User: A phenylalanine sits in a loop at one end of this site on the AA1-like domain-containing protein from Bipolaris. How does an 83-residue minibinder meet it?

Target: MQFTTTALLTLIAAVSAAPSISDIGYWNVTIYHDFHTGAGYTEKLHAEFNSPYYKKPLVTDCTASYTFRNGRTTPVCTPNSLTYSYDNQTEIFSMRQCITKPAKLVATGNHKVDIKVNGGKDLRPYTGNFIVPVLDREPEK

Starting binder: SEQADKDAKGLMNFADHMINQGFGSPDAVAEQSREPLEEYLSPEAVDKFLKEMKEILKETDPKERKKRLEELEEKIKEEIRSQ

Modelled complex:
């Protein structure tokens, strides 16, 4: 329903009759890191986009890797309508979703989240889970 | 060699990246460089450099950590050239 929020990031619900940008949707994100010998790791991201534009959540799976020889690869997402990034210094996770129906538009959002992994001595695989709200939309040209 | 110089730089950048992301402990992150370094250096030399790297990765000031990693990079490259 309608939320009026003054709390820091209380995702308190929608205004009654007037739509807001936050009512466009949100991503439920799961991020997974698997660390390797030989100075590298694999990152996998699973995102479920919950939005009135889709009868059921749009699922996107992405893969990236980091190796000491090639650095971090650009994440490859399926479908390729989603992109994401994380700024370690600001701790802001950002997402961009292209939507094609009923009209072409781009939904973007970000969320401050500490996704740092305390892998201890063993660098055990890490899984994080968090919500990213849509904060803006614009027509795609 | 040119590849060895690139690998040494890449290993320092990887370790710095891991610490900046909070991935692993300094000890665990440094150990990820063992196999790549053993392609160029004796196990004894690698043990020495990893010991030094572990201490550098405990540095909490990102600028100072990066500076010390660059210095370590040069030491590694010099050792590889002498092998």
């Amino acid at each position: 329903m309608q939320f009026t929020t003054t709390a820091l990031l209380t995702l308190i619900a929608a205004v009654s009759a007037a739509p807001s940008i936050s009512d466009i949707g949100y991503w439920n994100v799961t991020i997974y890191h698997d660390f390797h010998t030989g100075a590298g790791y694999t990152e996998k991201l699973h995102a479920e986009f919950n939005s009135p534009y889709y009868k059921k959540p749009l699922v996107t799976d992405c893969t990236a890797s980091y190796t000491f020889r090639n650095g971090r690869t650009t994440p490859v997402c399926t479908p390729n309508s989603l992109t994401y990034s994380y700024d370690n210094q600001t701790e802001i996770f950002s997402m961009r979703q292209c939507i094609t129906k009923p009209a072409k538009l781009v939904a973007t959002g970000n969320h401050k989240v500490d996704i740092k992994v305390n892998g201890g001595k063993d660098l055990r695989p890490y899984t994080g889970n968090f919500i990213v709200p849509v904060l803006d939309r614009e027509p795609e040209k | 060699s040119e590849q060895a110089d690139k690998d040494a730089k890449g290993l320092m950048n990887f370790a710095d990246h891991m610490i900046n992301q909070g991935f692993g402990s300094p000890d665990a992150v440094a150990e990820q460089s063992r196999e790549p370094l053993e392609e160029y250096l004796s196990p004894e030399a690698v043990d020495k450099f990893l010991k030094e790297m572990k201490e550098i990765l405990k540095e909490t000031d990102p600028k100072e950590r990066k500076k010390r990693l660059e210095e370590l990079e040069e030491k590694i490259k010099e050792e590889i050239r002498s092998q």

Model: That residue, the target's Phe68, lies against binder Asp7, Leu11 and Phe14 in helix 1 and Pro36 in helix 2. The loop between these helices reaches target His33, Phe35, Tyr41 and Val117. All structures and binding effects here are computed, not measured.

User: Binder Gln21 rests on target Asn88, and loop residue Gly24 grazes target Val117. How does Q21E+G24F look for binding?

Model: Poor; predicted binding deteriorates sharply. Phe24 reaches target His33, Phe35 and Val117, but binder Phe23 loses target Phe35 and Tyr41, and Glu21 only brushes Asn88. The neighboring rings may compete for space.

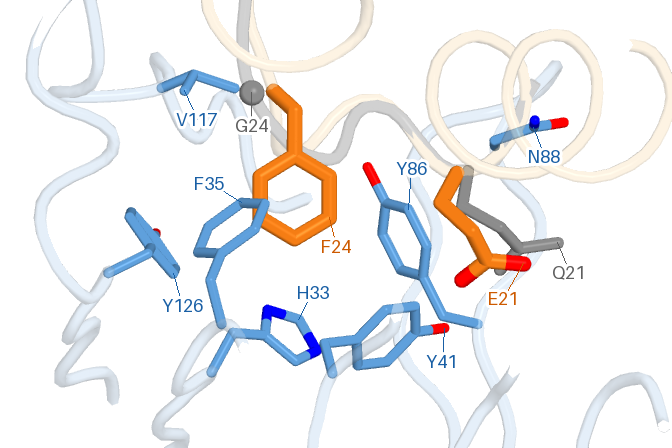
Q21E+G24F near target His33, Phe35 and Asn88, with old side chains gray, new ones orange and target residues blue. These views use one predicted model apiece and draw its polar contacts as dashes; the discussion ignores those that don't recur across predictions.

User: In helix 1, Gly10 grazes target Phe68 and Asn13 grazes target Tyr66. Say whether G10F+N13M hurts or helps.

Model: It hurts predicted binding badly. Met13 adds little, while Phe10 meets target Phe68 and Arg69, and binder Asp7 stops leaning on Arg69. Crowding is plausible.

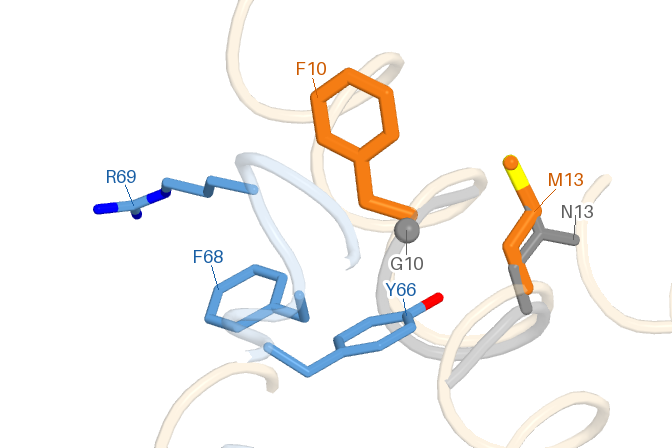
G10F+N13M beside target Tyr66, Phe68 and Arg69.

User: Gln3 skims target Arg69, and Phe23 contacts target His33, Phe35, Tyr41 and Val117. Judge Q3T+F23L: does binding drop?

Model: Yes, it is predicted to drop. Thr3 has no lasting contact, and Leu23 gives up Val117, perhaps covering this largely nonpolar patch less well.

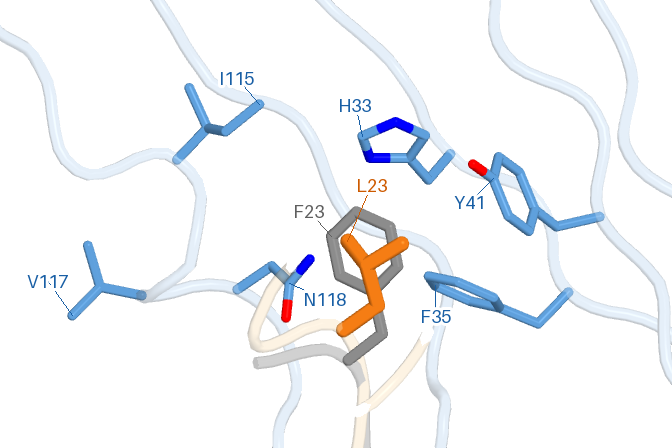
F23L near target His33, Phe35, Tyr41 and Val117.

User: Gly22 makes a backbone hydrogen bond with target Val117, and Pro36 sits on target Gly38 and Phe68. How does G22N+P36K look?

Model: Unremarkable, with predicted binding about unchanged. Asn22 trades that bond for contact with target Lys116. Lys36 keeps Phe68 but approaches the like-charged target Arg69. The contacts don't explain this tolerance.

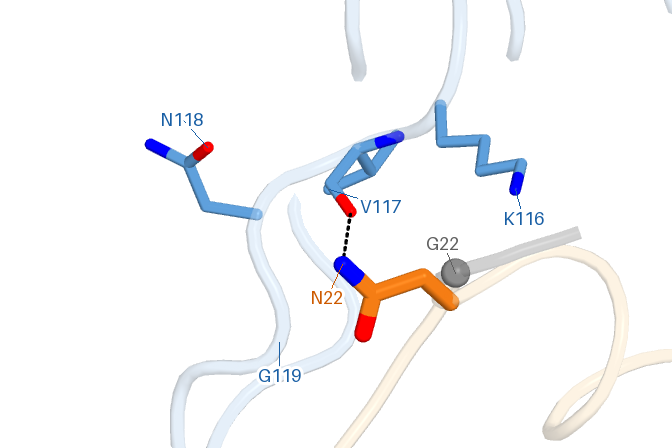
G22N beside target Lys116 and Val117.

User: Leu11 touches target Phe68, and Gln32 in helix 2 hydrogen-bonds to the target backbone at His36, Gly38 and Ala39. Does L11Q+Q32H hurt or help?

Model: It hurts in the model. Gln11 keeps Phe68, but a polar amide probably suits that ring less. His32 bonds to target Phe35's backbone instead, so the lost network may also matter.

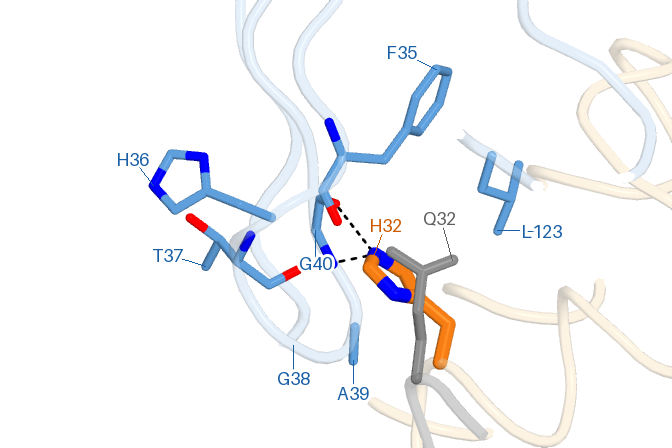
Q32H near target Phe35, Thr37 and Ala39.

User: Gly10 lies near target Phe68, while Phe14 nestles among target Ala39, Gly40, Tyr66 and Phe68. Does G10W+F14M lower binding?

Model: Yes, steeply, by prediction, and no reliable binding pose emerges. Added bulk at 10 or the missing ring at 14 could be responsible.

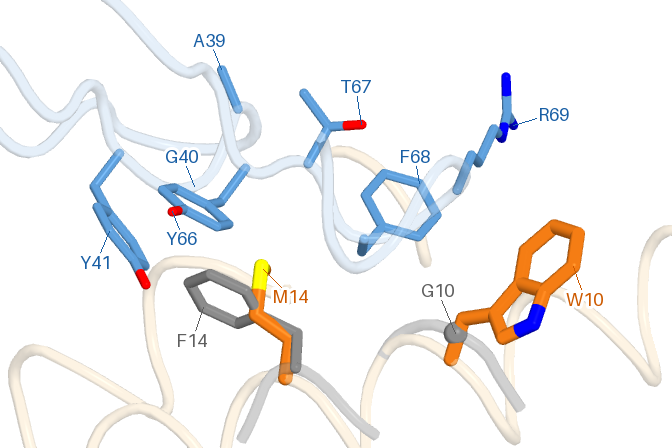
G10W+F14M with target Ala39, Tyr66 and Phe68.

User: Asn20's backbone bonds to target Asn88, and Gly24 skims target Val117 and Leu123. How does N20Y+G24M look?

Model: Poor; computed binding weakens. Tyr20 adds a hydrogen bond to target Gln89, and Met24 reaches target Phe35 and Leu123. Binder Met18 and Ala28 lose Leu123, however, so a side chain at 24 may again displace its neighbors.

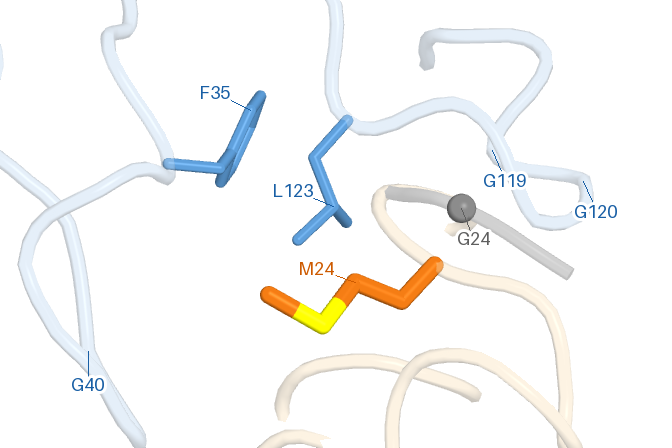
G24M near target Phe35 and Leu123.

User: Gln3 and Asn13 only brush target Arg69 and Tyr66, respectively. Say whether Q3D+N13L hurts or helps.

Model: Neither, as modelled. Asp3 makes no lasting contact and Leu13 still grazes Tyr66. Both positions seem peripheral, which casts suspicion on their earlier partners, F23L and G10F.

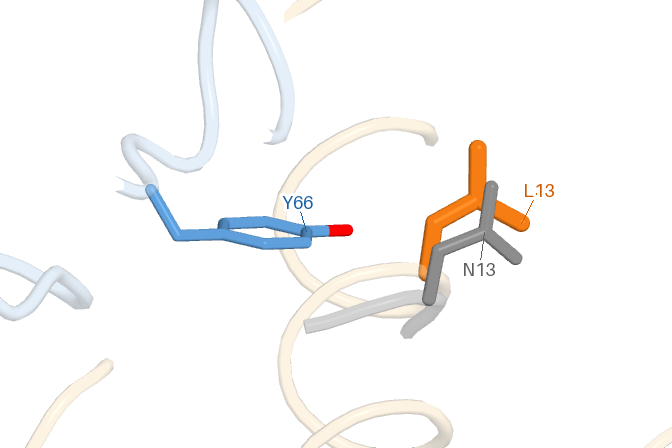
N13L beside target Tyr66.

User: Phe23 covers the patch around target Tyr41, and Pro36 touches target Gly38 and Phe68. Judge F23Q+P36W: does binding drop?

Model: Yes, the predicted drop is large. Gln23 retains only target Phe35, and Trp36 only Phe68. A polar side chain probably serves that patch poorly, though tryptophan's bulk may contribute.

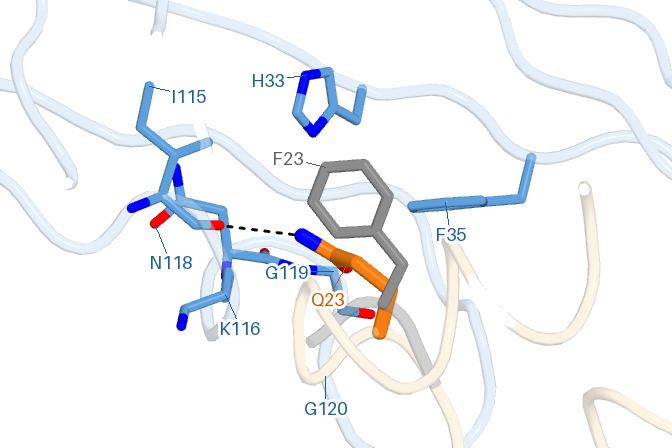
F23Q near target His33 and Phe35.

User: Phe23 spans target His33, Phe35, Tyr41 and Val117, while Asp27 in helix 2 has no lasting contact. How does F23P+D27N look?

Model: Promising: predicted binding improves, and this mutant becomes the incumbent. The pose shifts. Pro23 contacts target His33 and Tyr41 and makes a backbone bond with Val117, while Asn27 grazes target Gly119. The backbones of binder Met18, Ile19 and Asn20 gain bonds to target Asn88 or Gln89. Proline may stiffen the loop favorably, but neither mutation is tested alone.

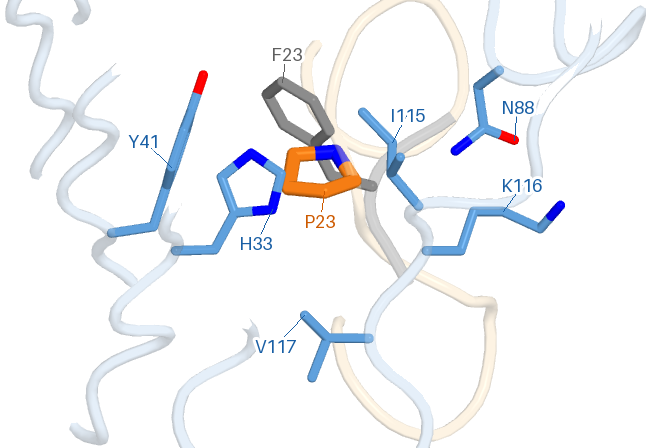
F23P near target His33, Tyr41 and Val117, with the old binder overlaid on the new pose.

User: In the new incumbent, Asp7 touches target Phe68 and forms a salt bridge with Arg69, and Gly22's backbone bonds to target Asn88. Does D7V+G22M hurt or help?

Model: It hurts predicted binding greatly. Val7 keeps Phe68 but cannot pair with Arg69. Met22 moves to target Leu123 as the pose shifts, and the new bonds to Asn88 and Gln89 vanish. Asparagine at 22 was tolerated earlier, so any need for glycine may be specific to the incumbent's pose.

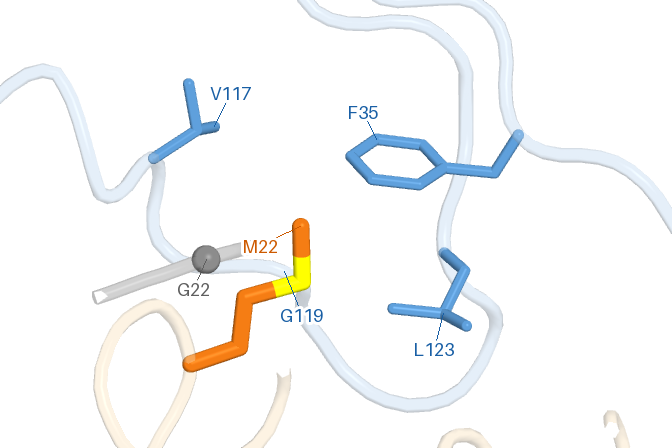
G22M near target Val117 and Leu123, with the old binder overlaid on the new pose.

User: In helix 2, Arg34 has no lasting contact and Glu39 forms a salt bridge with target Arg69. Does R34K+E39D lower binding?

Model: No, predicted binding holds roughly steady. Neither new residue engages the target. The lost bridge seems dispensable, perhaps because binder Asp7 also pairs with Arg69.

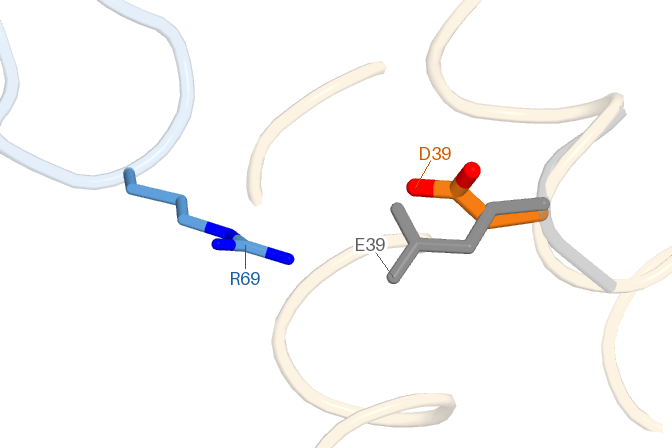
E39D with target Arg69.

User: Ala28 in helix 2 touches target Phe35 and Val117, and Arg65 in helix 4 skims target Gln89. How does A28L+R65K look?

Model: Promising: computed binding improves, giving a new incumbent. Leu28 keeps both contacts and adds target Gly119, while binder His17 regains packing with target Tyr41. Lys65 still only skims Gln89, so fuller hydrophobic packing by leucine is the likelier cause.

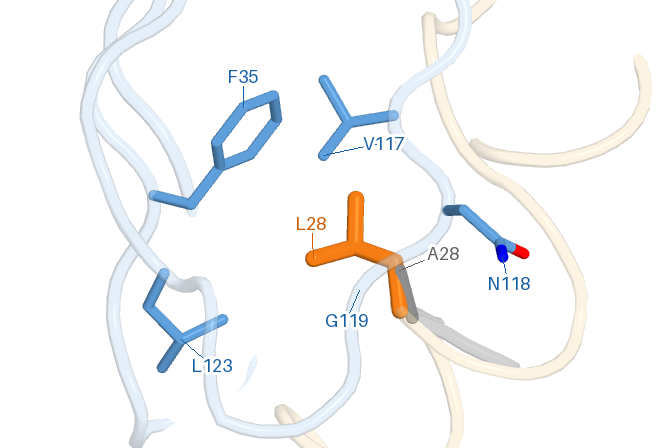
A28L near target Phe35, Val117 and Gly119.

User: Ile19's backbone bonds to target Gln89, and Glu31 lies against target Gly120 and Leu123. Say whether I19E+E31V hurts or helps.

Model: It hurts severely in the prediction, leaving no trustworthy pose to explain why. Losing isoleucine might unsettle the binder's fold, and valine has less reach than glutamate.

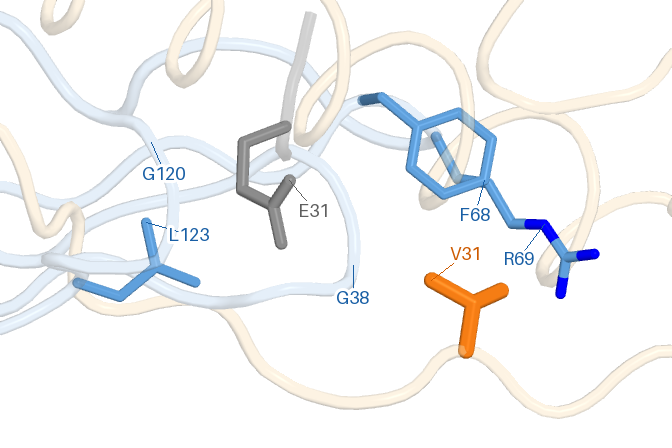
E31V with target Gly120 and Leu123, the mutant overlaid on the earlier pose.

User: Ile19 holds that Gln89 bond, and Pro23 contacts target His33, Phe35, Tyr41 and Ile115 and bonds with Val117. Judge I19N+P23D: does binding drop?

Model: Yes, predicted binding plunges. The pose shifts, Asn19 disengages, and Asp23 only brushes the target. A carboxylate probably suits this patch badly, although a polar residue at 19 is also suspect again.

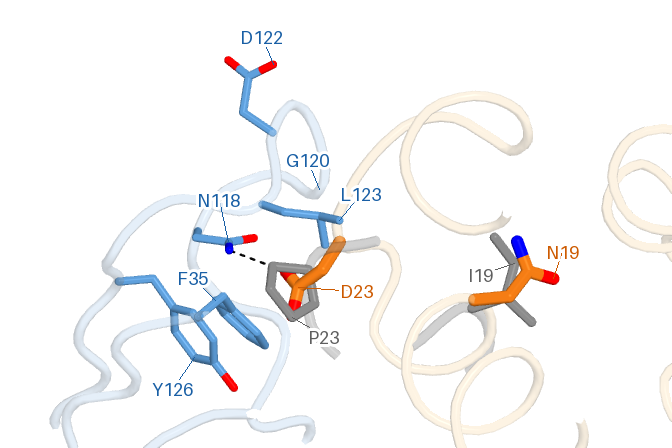
I19N+P23D near target Phe35, Asn118 and Leu123, with the old binder overlaid on the new pose.

User: Gly10 grazes target Phe68, and Leu28 meets target Phe35, Val117 and Gly119. How does G10M+L28Q look?

Model: Poor; modelled binding deteriorates markedly. Met10 reaches target Phe68 and Arg69, Gln28 loses Gly119, and binder Glu31 leaves target Gly120 and Leu123. Bulk at 10 and polarity at 28 could both cost.

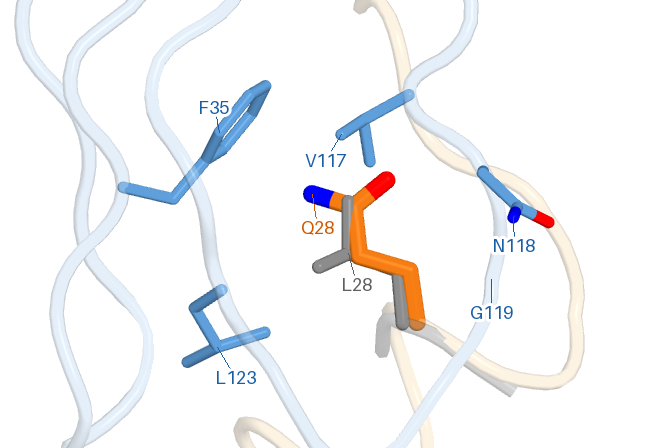
L28Q near target Phe35, Val117 and Gly119.

User: Gly10 skims target Phe68, and Leu11 rests against it. Does G10K+L11F hurt or help?

Model: It hurts predicted binding heavily, with no dependable pose. Larger side chains may crowd Phe68, and lysine could repel target Arg69.

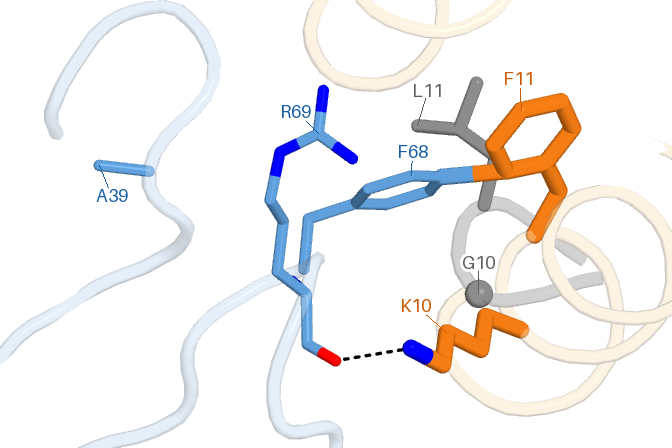
G10K+L11F with target Ala39, Phe68 and Arg69.

User: Which design comes out best?

Model: The one carrying F23P+D27N+A28L+R65K. It is predicted to bind far better than the start, with a confidently modelled interface.

Final binder: SEQADKDAKGLMNFADHMINQGPGSPNLVAEQSREPLEEYLSPEAVDKFLKEMKEILKETDPKEKKKRLEELEEKIKEEIRSQ

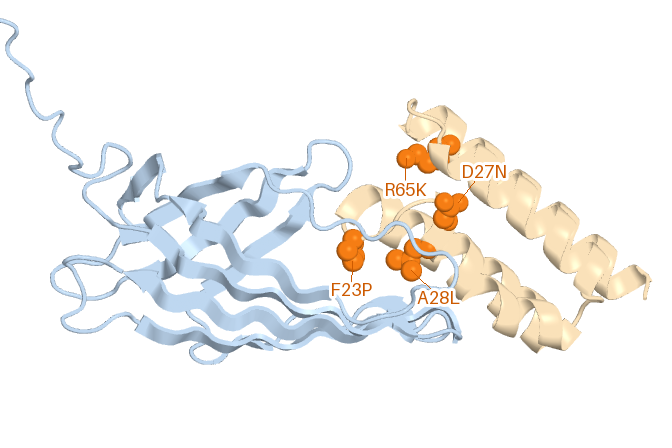
The final complex, with the target pale blue, the binder pale orange and changed side chains as orange spheres.

User: What does this target want from a binder?

Model: Around target Phe68, the predictions favor hydrophobic binder residues Leu11 and Phe14, with acidic Asp7 facing target Arg69. Binder His17 hydrogen-bonds to target Tyr41, and Met18 lies against that ring and target Phe35. Binder Pro23 and Leu28 suit the nonpolar surface around target Phe35 and Val117.

Backbone bonds matter in the model too. The end of helix 1 and the following loop engage target Asn88, Gln89 and Val117, while binder Gln32 bonds to the target backbone at His36, Ala39 and Gly40.

The predictions disfavor bulk at binder Gly10 and Gly24, methionine at 22, and glutamine, asparagine or acidic replacements where tried at 11, 19, 23 and 28. Every mutant pairs its mutations, so these preferences remain inferences, but extra contacts seem of little use when they displace existing ones.